# Substitution analysis of a two-helix minibinder against an AraC family regulator

## Sequences and site

The target is an AraC family transcriptional regulator from *Nostoc* sp.; the sequence shown may be one domain of it. Proteins of this family typically bind DNA through helix-turn-helix motifs.

Target sequence: MKPDDRDRVYQARRILFKNINNPLSVVELAATVGINECYLQEGFRQLFGDTVFGCLRDYRMKEAQRLLSSENITIAGVAAAVGYASPTAFNAAFRKKFDISPKVYQIKMRGKSLV

The binder is a 73-residue minibinder whose contacts come from two helices.

Starting binder sequence: GEEEEEEEEKEDLEKEMEALLSLLSELAEQIDKMIKEFKENGSIDKEKFKKLINLYNDAKSYFKILKKLYDQQ

Structure prediction before any mutation:
Amino acid sequence: MKPDDRDRVYQARRILFKNINNPLSVVELAATVGINECYLQEGFRQLFGDTVFGCLRDYRMKEAQRLLSSENITIAGVAAAVGYASPTAFNAAFRKKFDISPKVYQIKMRGKSLV
Amino acid sequence: GEEEEEEEEKEDLEKEMEALLSLLSELAEQIDKMIKEFKENGSIDKEKFKKLINLYNDAKSYFKILKKLYDQQ
């Protein structure tokens, strides 16, 4: 991979993670950084080990953990904030990644914050 | 099939319920610690205590919901 193209792929990831609840499409993201869509997907696989959507999904789950530690947000609120239209889909994705439901995680983190 | 899906759902519920029981134990311990400190020192952070009680009740209520679902499996 050429150095300039590698930098564009890193820039694409940075842009993608800046607005995870309403992300650019892969086509829009590729156009923004000046490479084609196929090359962008291949670059993500080579550099980050996953597709653009895979990287977005993983980052959304990470951000969800951070938000669940807040005292004033519901599970549905977190799902919406990280771009899931369905709380059911959010719960399934979170449990798959972390082996614990968002609700149990939230209670655990809130309890830790009080000690 | 359907039997495999039901077994997986039941196992997921059991895992969730086990995690909640662990959390209930930890929260109860913290509540007991605050009560002990109040008895020894005469003061208590009322807002922290209320939040711990609310978390305990939230966890307990969620456990009851899961138990009902588990028993329906």

No binding experiment has been done: the structures, contacts and effects described here are all computed by a structure prediction model.

The site lies mainly on the target's C-terminal helix, from Lys103 to Leu114, with Arg95 and the loop residues Asp99 to Ser101 at one end and Val115 at the other. It offers greasy side chains (Val104, Ile107, Leu114) among many positive ones (Arg95, Lys103, Lys108, Arg110, Lys112).

In the starting model, binder helix 1 places Glu16 in a salt bridge with target Arg95 and in a hydrogen bond to Ser101. Leu20 lies against target Val104, Leu23 against Ile107 and Lys108, and Gln30 against Val115. From binder helix 2, Lys48, Lys51 and Leu52 meet target Leu114, Leu55 covers Ile107 and Arg110, Asp58 pairs with Lys103, and Tyr62 covers Lys103 and Val104.

Each variant below is compared with the reference, meaning the best design so far. The starting design is the first reference.

## Both helices along the C-terminal helix

With L27V, Q30L and K51H together, this binder is predicted to grip the target far worse, and the reference is kept. In the reference, Leu27 grazes target Gly111, Gln30 rests against Val115 and Lys51 lies along Leu114. The model finds no settled placement for the variant, so no new contacts can be read. Three changes came together, and the result cannot be assigned to any one of them.

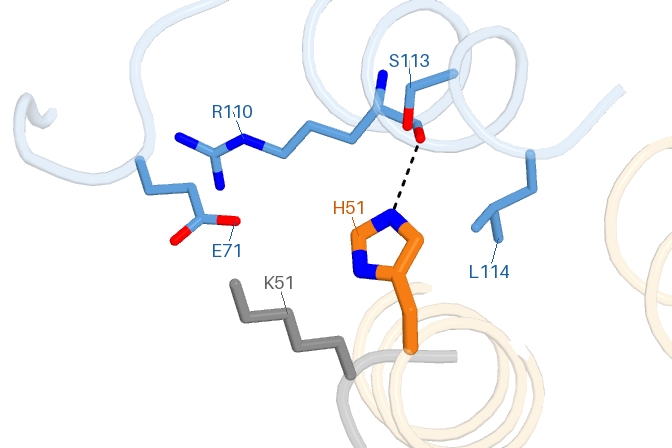
Close-up of K51H, with the old side chain in gray, the new one in orange and target residues Glu71, Arg110, Ser113 and Leu114 in blue. Only one of the repeated predictions is pictured each time, with dashes for its possible hydrogen bonds; only those that persist from model to model count as bonds in the text.

The predicted grip of the L20N, L52I and Y62F variant loosens greatly, so none of these substitutions is carried forward. Leu20 covers target Val104, Leu52 covers Leu114, and Tyr62 spans Lys103 and Val104. The model no longer docks the variant with confidence. L20N puts a polar group where the reference has a greasy contact, a plausible cost, but the three effects are not separated here.

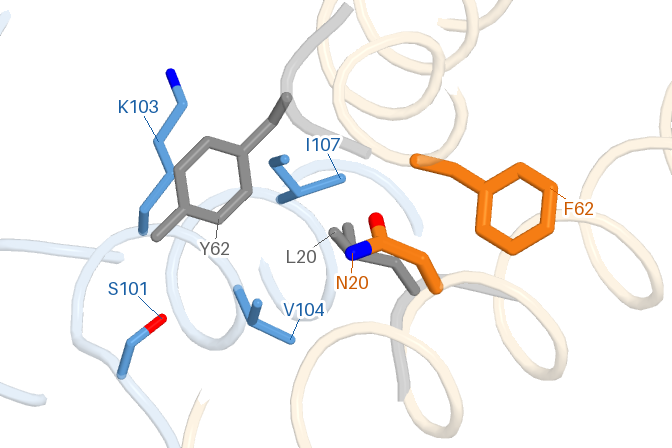
Close-up of Y62F and L20N, laid onto the earlier design's pose, with target residues Ser101, Lys103, Val104 and Ile107.

## Val104 and Leu114

With A19V applied, binding to the target is presumably enhanced, and Val19 enters the reference. Ala19, on helix 1, only grazes target Val104; Val19 rests firmly against it. The likely reason is size: valine has more greasy surface to offer another valine.

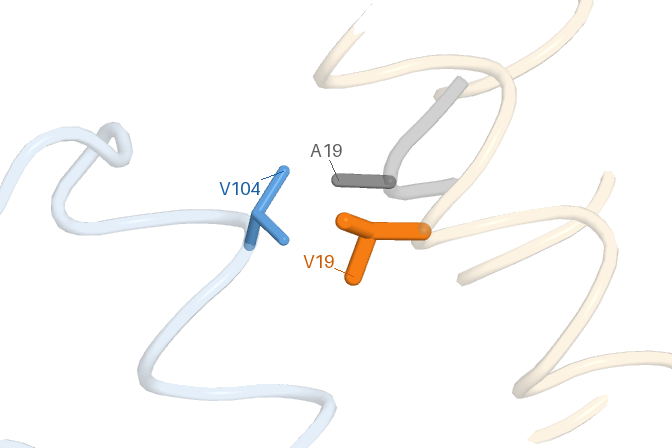
Close-up of A19V beside target residue Val104.

Predicted affinity for the L52I variant goes down sharply, and Leu52 stays. In the reference this helix 2 residue lies against target Leu114; with isoleucine, the model reaches no dependable pose. The two side chains are equally greasy and equal in size, so the difference probably lies in shape: isoleucine branches right beside the backbone, leucine further out.

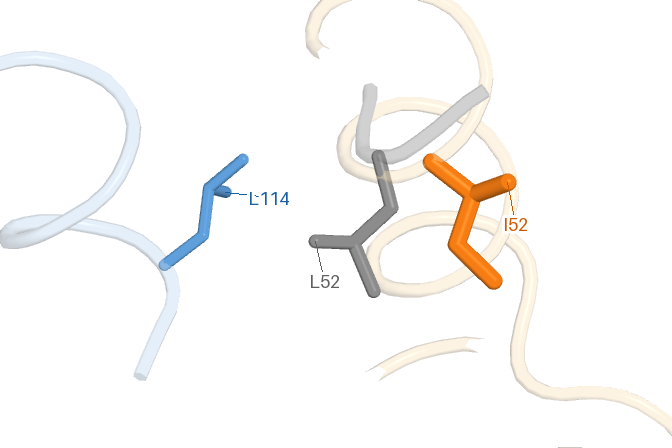
Close-up of L52I, laid onto the earlier design's pose, with target residue Leu114.

N54K is best called a loser for binding the target, by prediction, and Asn54 is retained. This helix 2 position has no steady contact with the target before or after the change, so the contacts do not explain the drop. One possibility is that another positive charge is unwelcome near a target surface already rich in lysine and arginine.

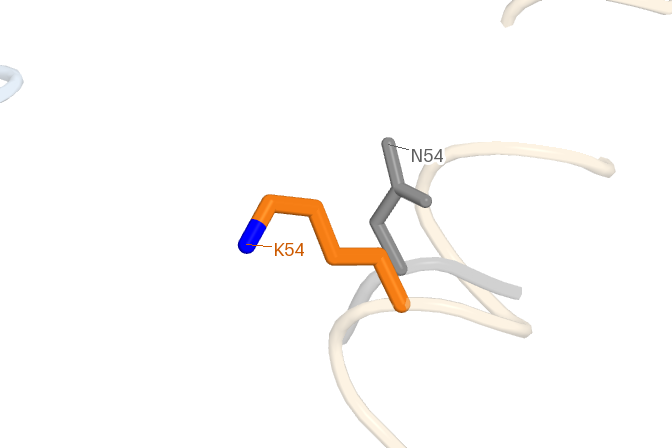
Close-up of N54K, where no target residue is close enough to be drawn.

With L52A in place, the binder appears to match the reference in the prediction; the substitution is not adopted. Ala52 only skims target Leu114, where Leu52 covered it. Around it, Lys51 loses its contact with Leu114, while Lys48 gains one and Leu23 moves onto Ile107. These neighboring contacts may make up for the smaller side chain. Alanine also lacks the branch beside the backbone that isoleucine brings to this position.

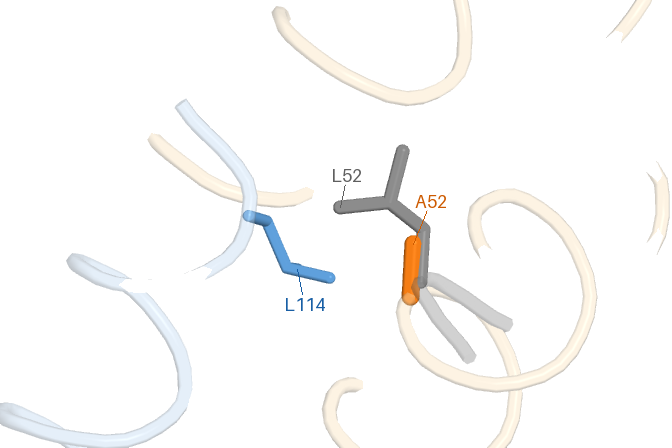
Close-up of L52A beside target residue Leu114.

## The Arg95 end and the Leu114 contact

With D12R, this binder is predicted to grip the target about the same, and Asp12 is kept. Asp12, near the start of helix 1, has no steady contact in the reference; Arg12 lies against target Arg95. Two positive side chains side by side should repel, but binder Glu9 now forms a salt bridge with Arg95, which may offset that. Elsewhere, Val19 gains Lys108 and Leu20 gains Ile107, while Glu16 stops resting against Ser101, Leu23 leaves Lys108 and Ala59 leaves Ile107.

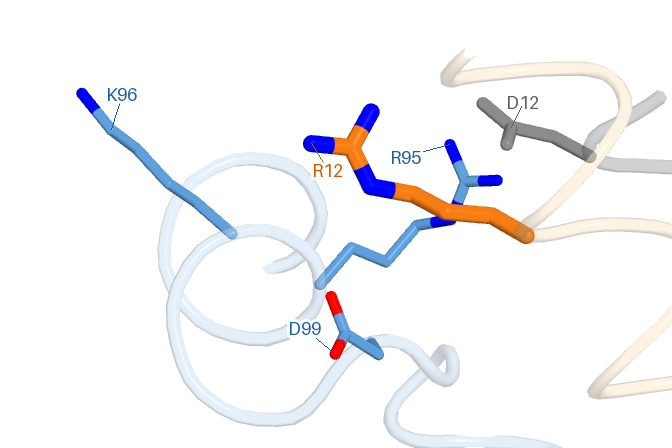
Close-up of D12R, with target residues Arg95, Lys96 and Asp99.

The grip of the L20F variant on the target loosens greatly in the prediction, and Leu20 remains. Leu20 sits in the middle of helix 1's contact face, against target Val104. The phenylalanine version has no reliable modelled pose. Both residues are greasy, so the bulk of the aromatic ring is the likelier problem.

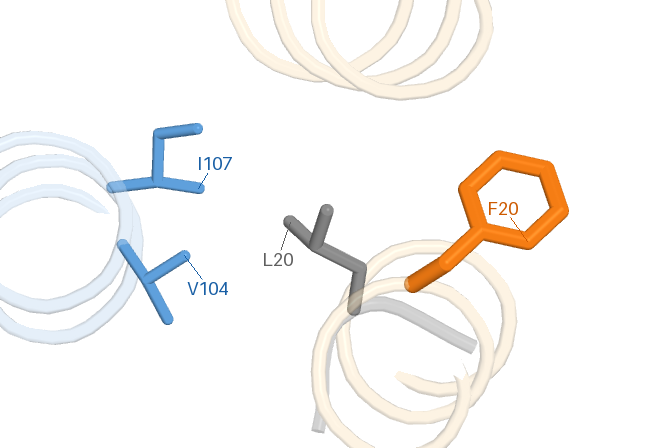
Close-up of L20F, laid onto the earlier design's pose, with target residues Val104 and Ile107.

With K15R applied, binding to the target is presumably maintained, and the reference does not change. Lys15 and Arg15 alike make only a glancing contact with target Asp99, and Asp12 comes to rest against Arg95. The substitution keeps the positive charge, which fits the lack of effect.

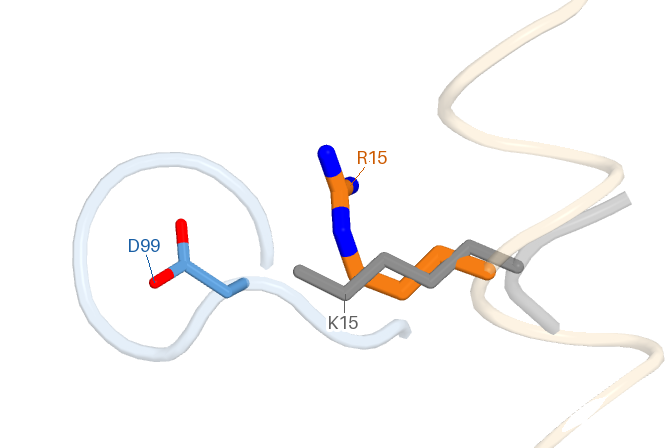
Close-up of K15R beside target residue Asp99.

Predicted affinity for the K48F variant goes down sharply, so Lys48 is kept. At the start of helix 2, the Lys48 side chain hydrogen-bonds to the backbone of target Leu114. With phenylalanine, the model cannot place the binder convincingly. A rigid, bulky ring in place of a slender, flexible chain may not fit here.

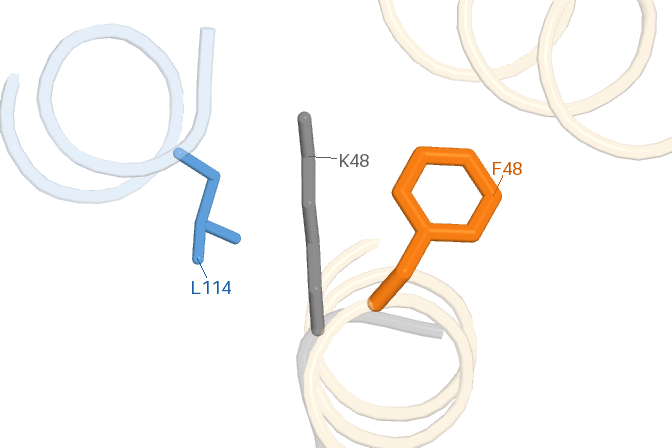
Close-up of K48F, laid onto the earlier design's pose, with target residue Leu114.

L52V is, by prediction, a heavy loser for binding the target, and Leu52 is kept again. The leucine's contact with target Leu114 has no counterpart to compare, because the variant yields no trustworthy pose. Valine, like isoleucine, branches beside the backbone. Since the still smaller alanine is tolerated, that shape explains the pattern better than lost size does.

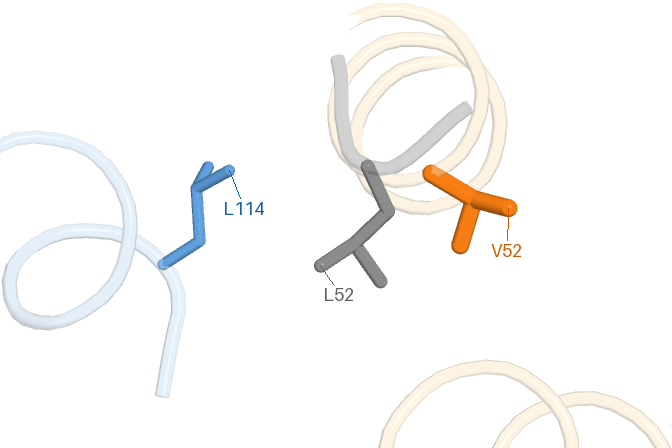
Close-up of L52V, laid onto the earlier design's pose, with target residue Leu114.

## Helix 2 beside Arg110, and the Ser101 loop

With I35R, K51D and L55V in place, the binder appears to outbind the reference in the prediction, and all three substitutions are carried forward. Residue 35 touches nothing on the target before or after. Lys51 gives up a salt bridge with target Glu71, but Asp51 still lies against Leu114. Val55 keeps Arg110, gains Leu114 and loses Ile107, which Leu23 now covers along with Gly111. Leu23 leaves Lys108, Glu16 no longer rests against Ser101, and Lys48 trades its hydrogen bond for a greasy contact with Leu114. These exchanges do not clearly account for the gain, and the three changes are not separated.

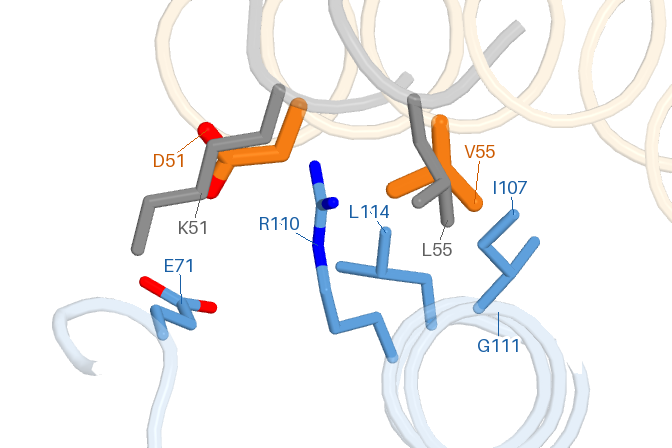
Close-up of L55V and K51D, with target residues Glu71, Ile107, Arg110, Gly111 and Leu114.

With E16D, this binder is predicted to grip the target better, and Asp16 joins the reference. Like Glu16, Asp16 forms a salt bridge with target Arg95, hydrogen-bonds to Ser101 and to its backbone, and touches Val104. It gives up Glu16's contact with Ile100, which Val19 takes over. Lys15 gains a salt bridge with Asp99, and the backbone of Asp12 gains a hydrogen bond to Arg95. Aspartate carries the same charge on a shorter side chain, which may let the neighboring residues settle closer.

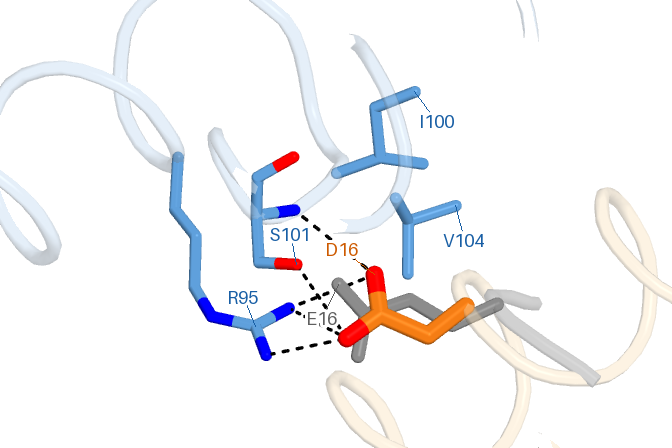
Close-up of E16D, with target residues Arg95, Ile100, Ser101 and Val104.

The predicted grip of the K48L, D51E and N54K variant neither tightens nor loosens, and the reference stands. Leu48 lies against target Leu114, as Lys48 does. Glu51 keeps Leu114 and gains a salt bridge with Arg110, but sits near the like-charged Glu71. Lys54 rests against Arg110, another pairing of like charges, and Val55 adds contact with Leu114. Gains and strains may cancel, though the separate effects are unknown.

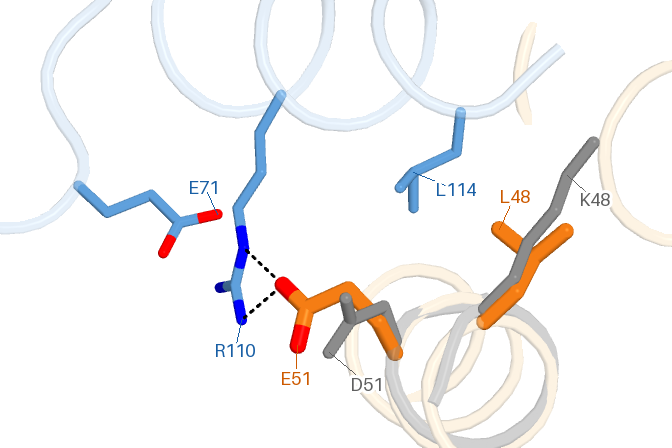
Close-up of D51E and K48L, with target residues Glu71, Arg110 and Leu114.

## Outlying positions and the Val115 end

With M34L, K50R and I65K applied, binding to the target is presumably maintained, and none of the three is adopted. None of these positions has a steady target contact in either version. That fits the flat result, even though I65K swaps a greasy side chain for a charged one.

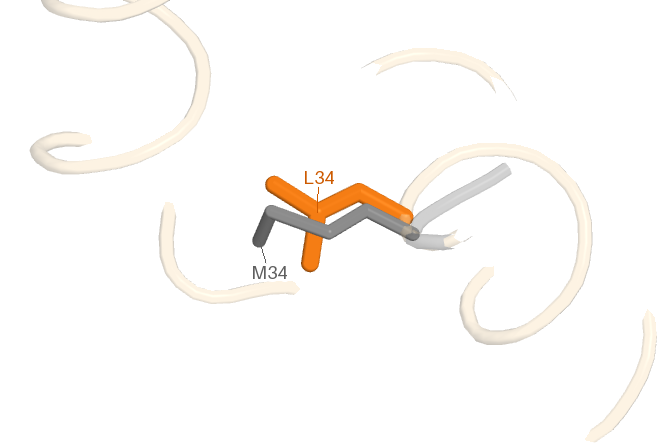
Close-up of M34L, where no target residue is close enough to be drawn.

Predicted affinity for the Q30K, N54K and D58I variant stays the same, and the reference is unchanged. Lys30 rests against target Val115 as Gln30 does. Lys54 sits near like-charged Arg110. Asp58, which pairs with Arg110 in this reference, becomes Ile58 and lies against Ile107. Leu27 gains Val115 and Val55 gains Leu114. The new greasy contacts may compensate for the lost salt bridge, but the combination hides each share.

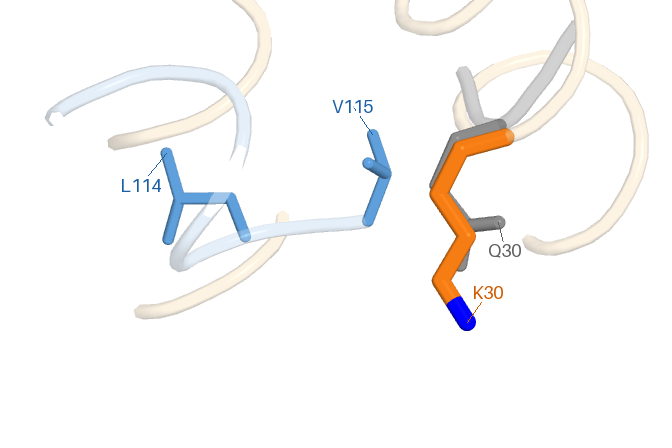
Close-up of Q30K, with target residues Leu114 and Val115.

D16S is, by prediction, a severe loser for binding the target, and Asp16 stays. Ser16 still hydrogen-bonds to the backbone of target Ser101 and touches Val104, but the salt bridge with Arg95 and the other hydrogen bond to Ser101 are gone. The Asp12 backbone bond to Arg95 and Val19's contact with Ile100 disappear too. Serine has no charge to offer Arg95, the likeliest reason for the fall.

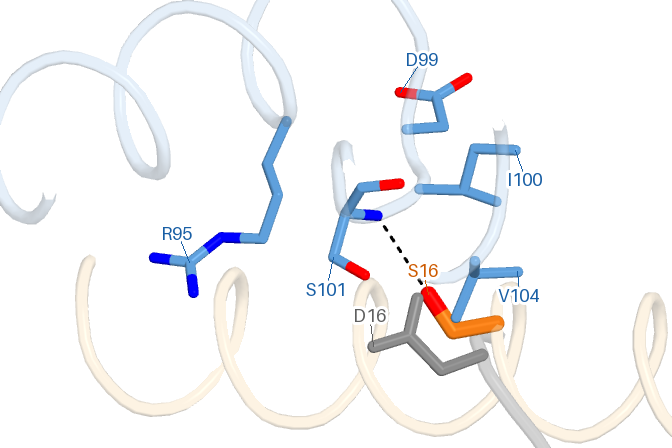
Close-up of D16S, with target residues Arg95, Asp99, Ile100, Ser101 and Val104.

With Q30G in place, the binder appears to underperform the reference by a wide margin in the prediction, and Gln30 is kept. Gln30 lies against target Val115 near the end of helix 1's contact face; the glycine variant has no pose the model can vouch for. Glycine has no side chain to make that contact, and it also tends to loosen a helix.

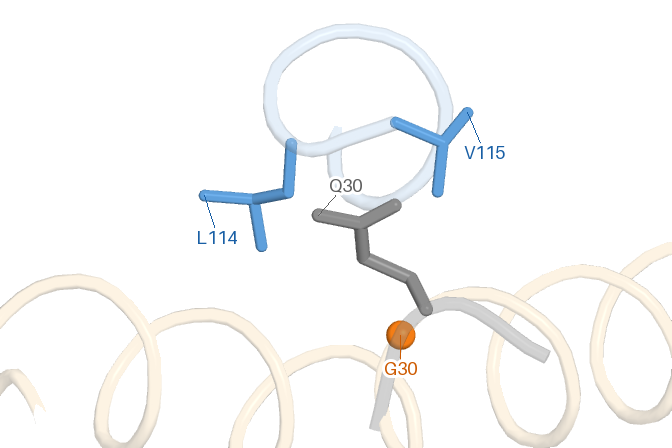
Close-up of Q30G, laid onto the earlier design's pose, with target residues Leu114 and Val115.

With E2N, this binder is predicted to grip the target about the same, and Glu2 is left in place. The residue lies at the far N-terminal end of helix 1, without a steady target contact in either form, so little effect is expected from losing its charge.

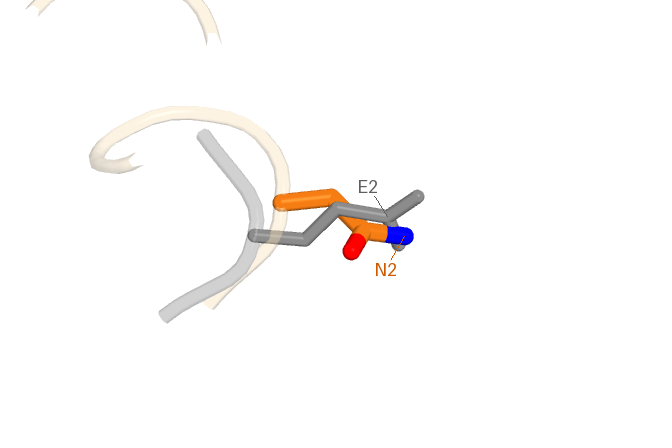
Close-up of E2N, where no target residue is close enough to be drawn.

## The final complex

The best design overall is the reference that emerged with E16D. It differs from the start by E16D, A19V, I35R, K51D and L55V, and its predicted binding is far better than the starting design's.

Final binder sequence: GEEEEEEEEKEDLEKDMEVLLSLLSELAEQIDKMRKEFKENGSIDKEKFKDLINVYNDAKSYFKILKKLYDQQ

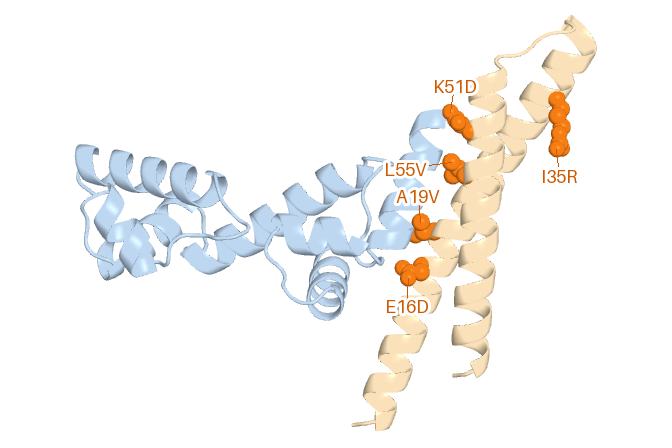
The whole final complex, with the target in pale blue, the binder in pale orange and the side chains that differ from the start as orange spheres.

## What this target wants from a binder

The predictions favor a negative side chain facing target Arg95 and Ser101. At binder position 16, aspartate does better than glutamate, and uncharged serine fares far worse.

Beside it, the greasy stretch around target Val104 and Ile107 suits compact hydrophobic residues. Valine improves on alanine at position 19, and leucine at position 20 should not become phenylalanine. Tyr62 also covers this stretch, but its own contribution is untested.

Around target Leu114, position 52 accepts leucine or alanine, while isoleucine and valine are best avoided. Position 48 does poorly with phenylalanine; leucine is tolerated there, though only seen alongside other changes. Aspartate at 51 and valine at 55 belong to a favorable combination whose parts remain unresolved.

At the Val115 end, position 30 needs a side chain: glutamine serves well, lysine is tolerated in combination, and glycine is predicted to be very costly. Extra positive charge at position 54 is a doubtful choice, worse alone but neutral within two combinations. Positions that make no steady contact, such as 2, offer little to gain in these predictions, so design effort is better spent on the contact face.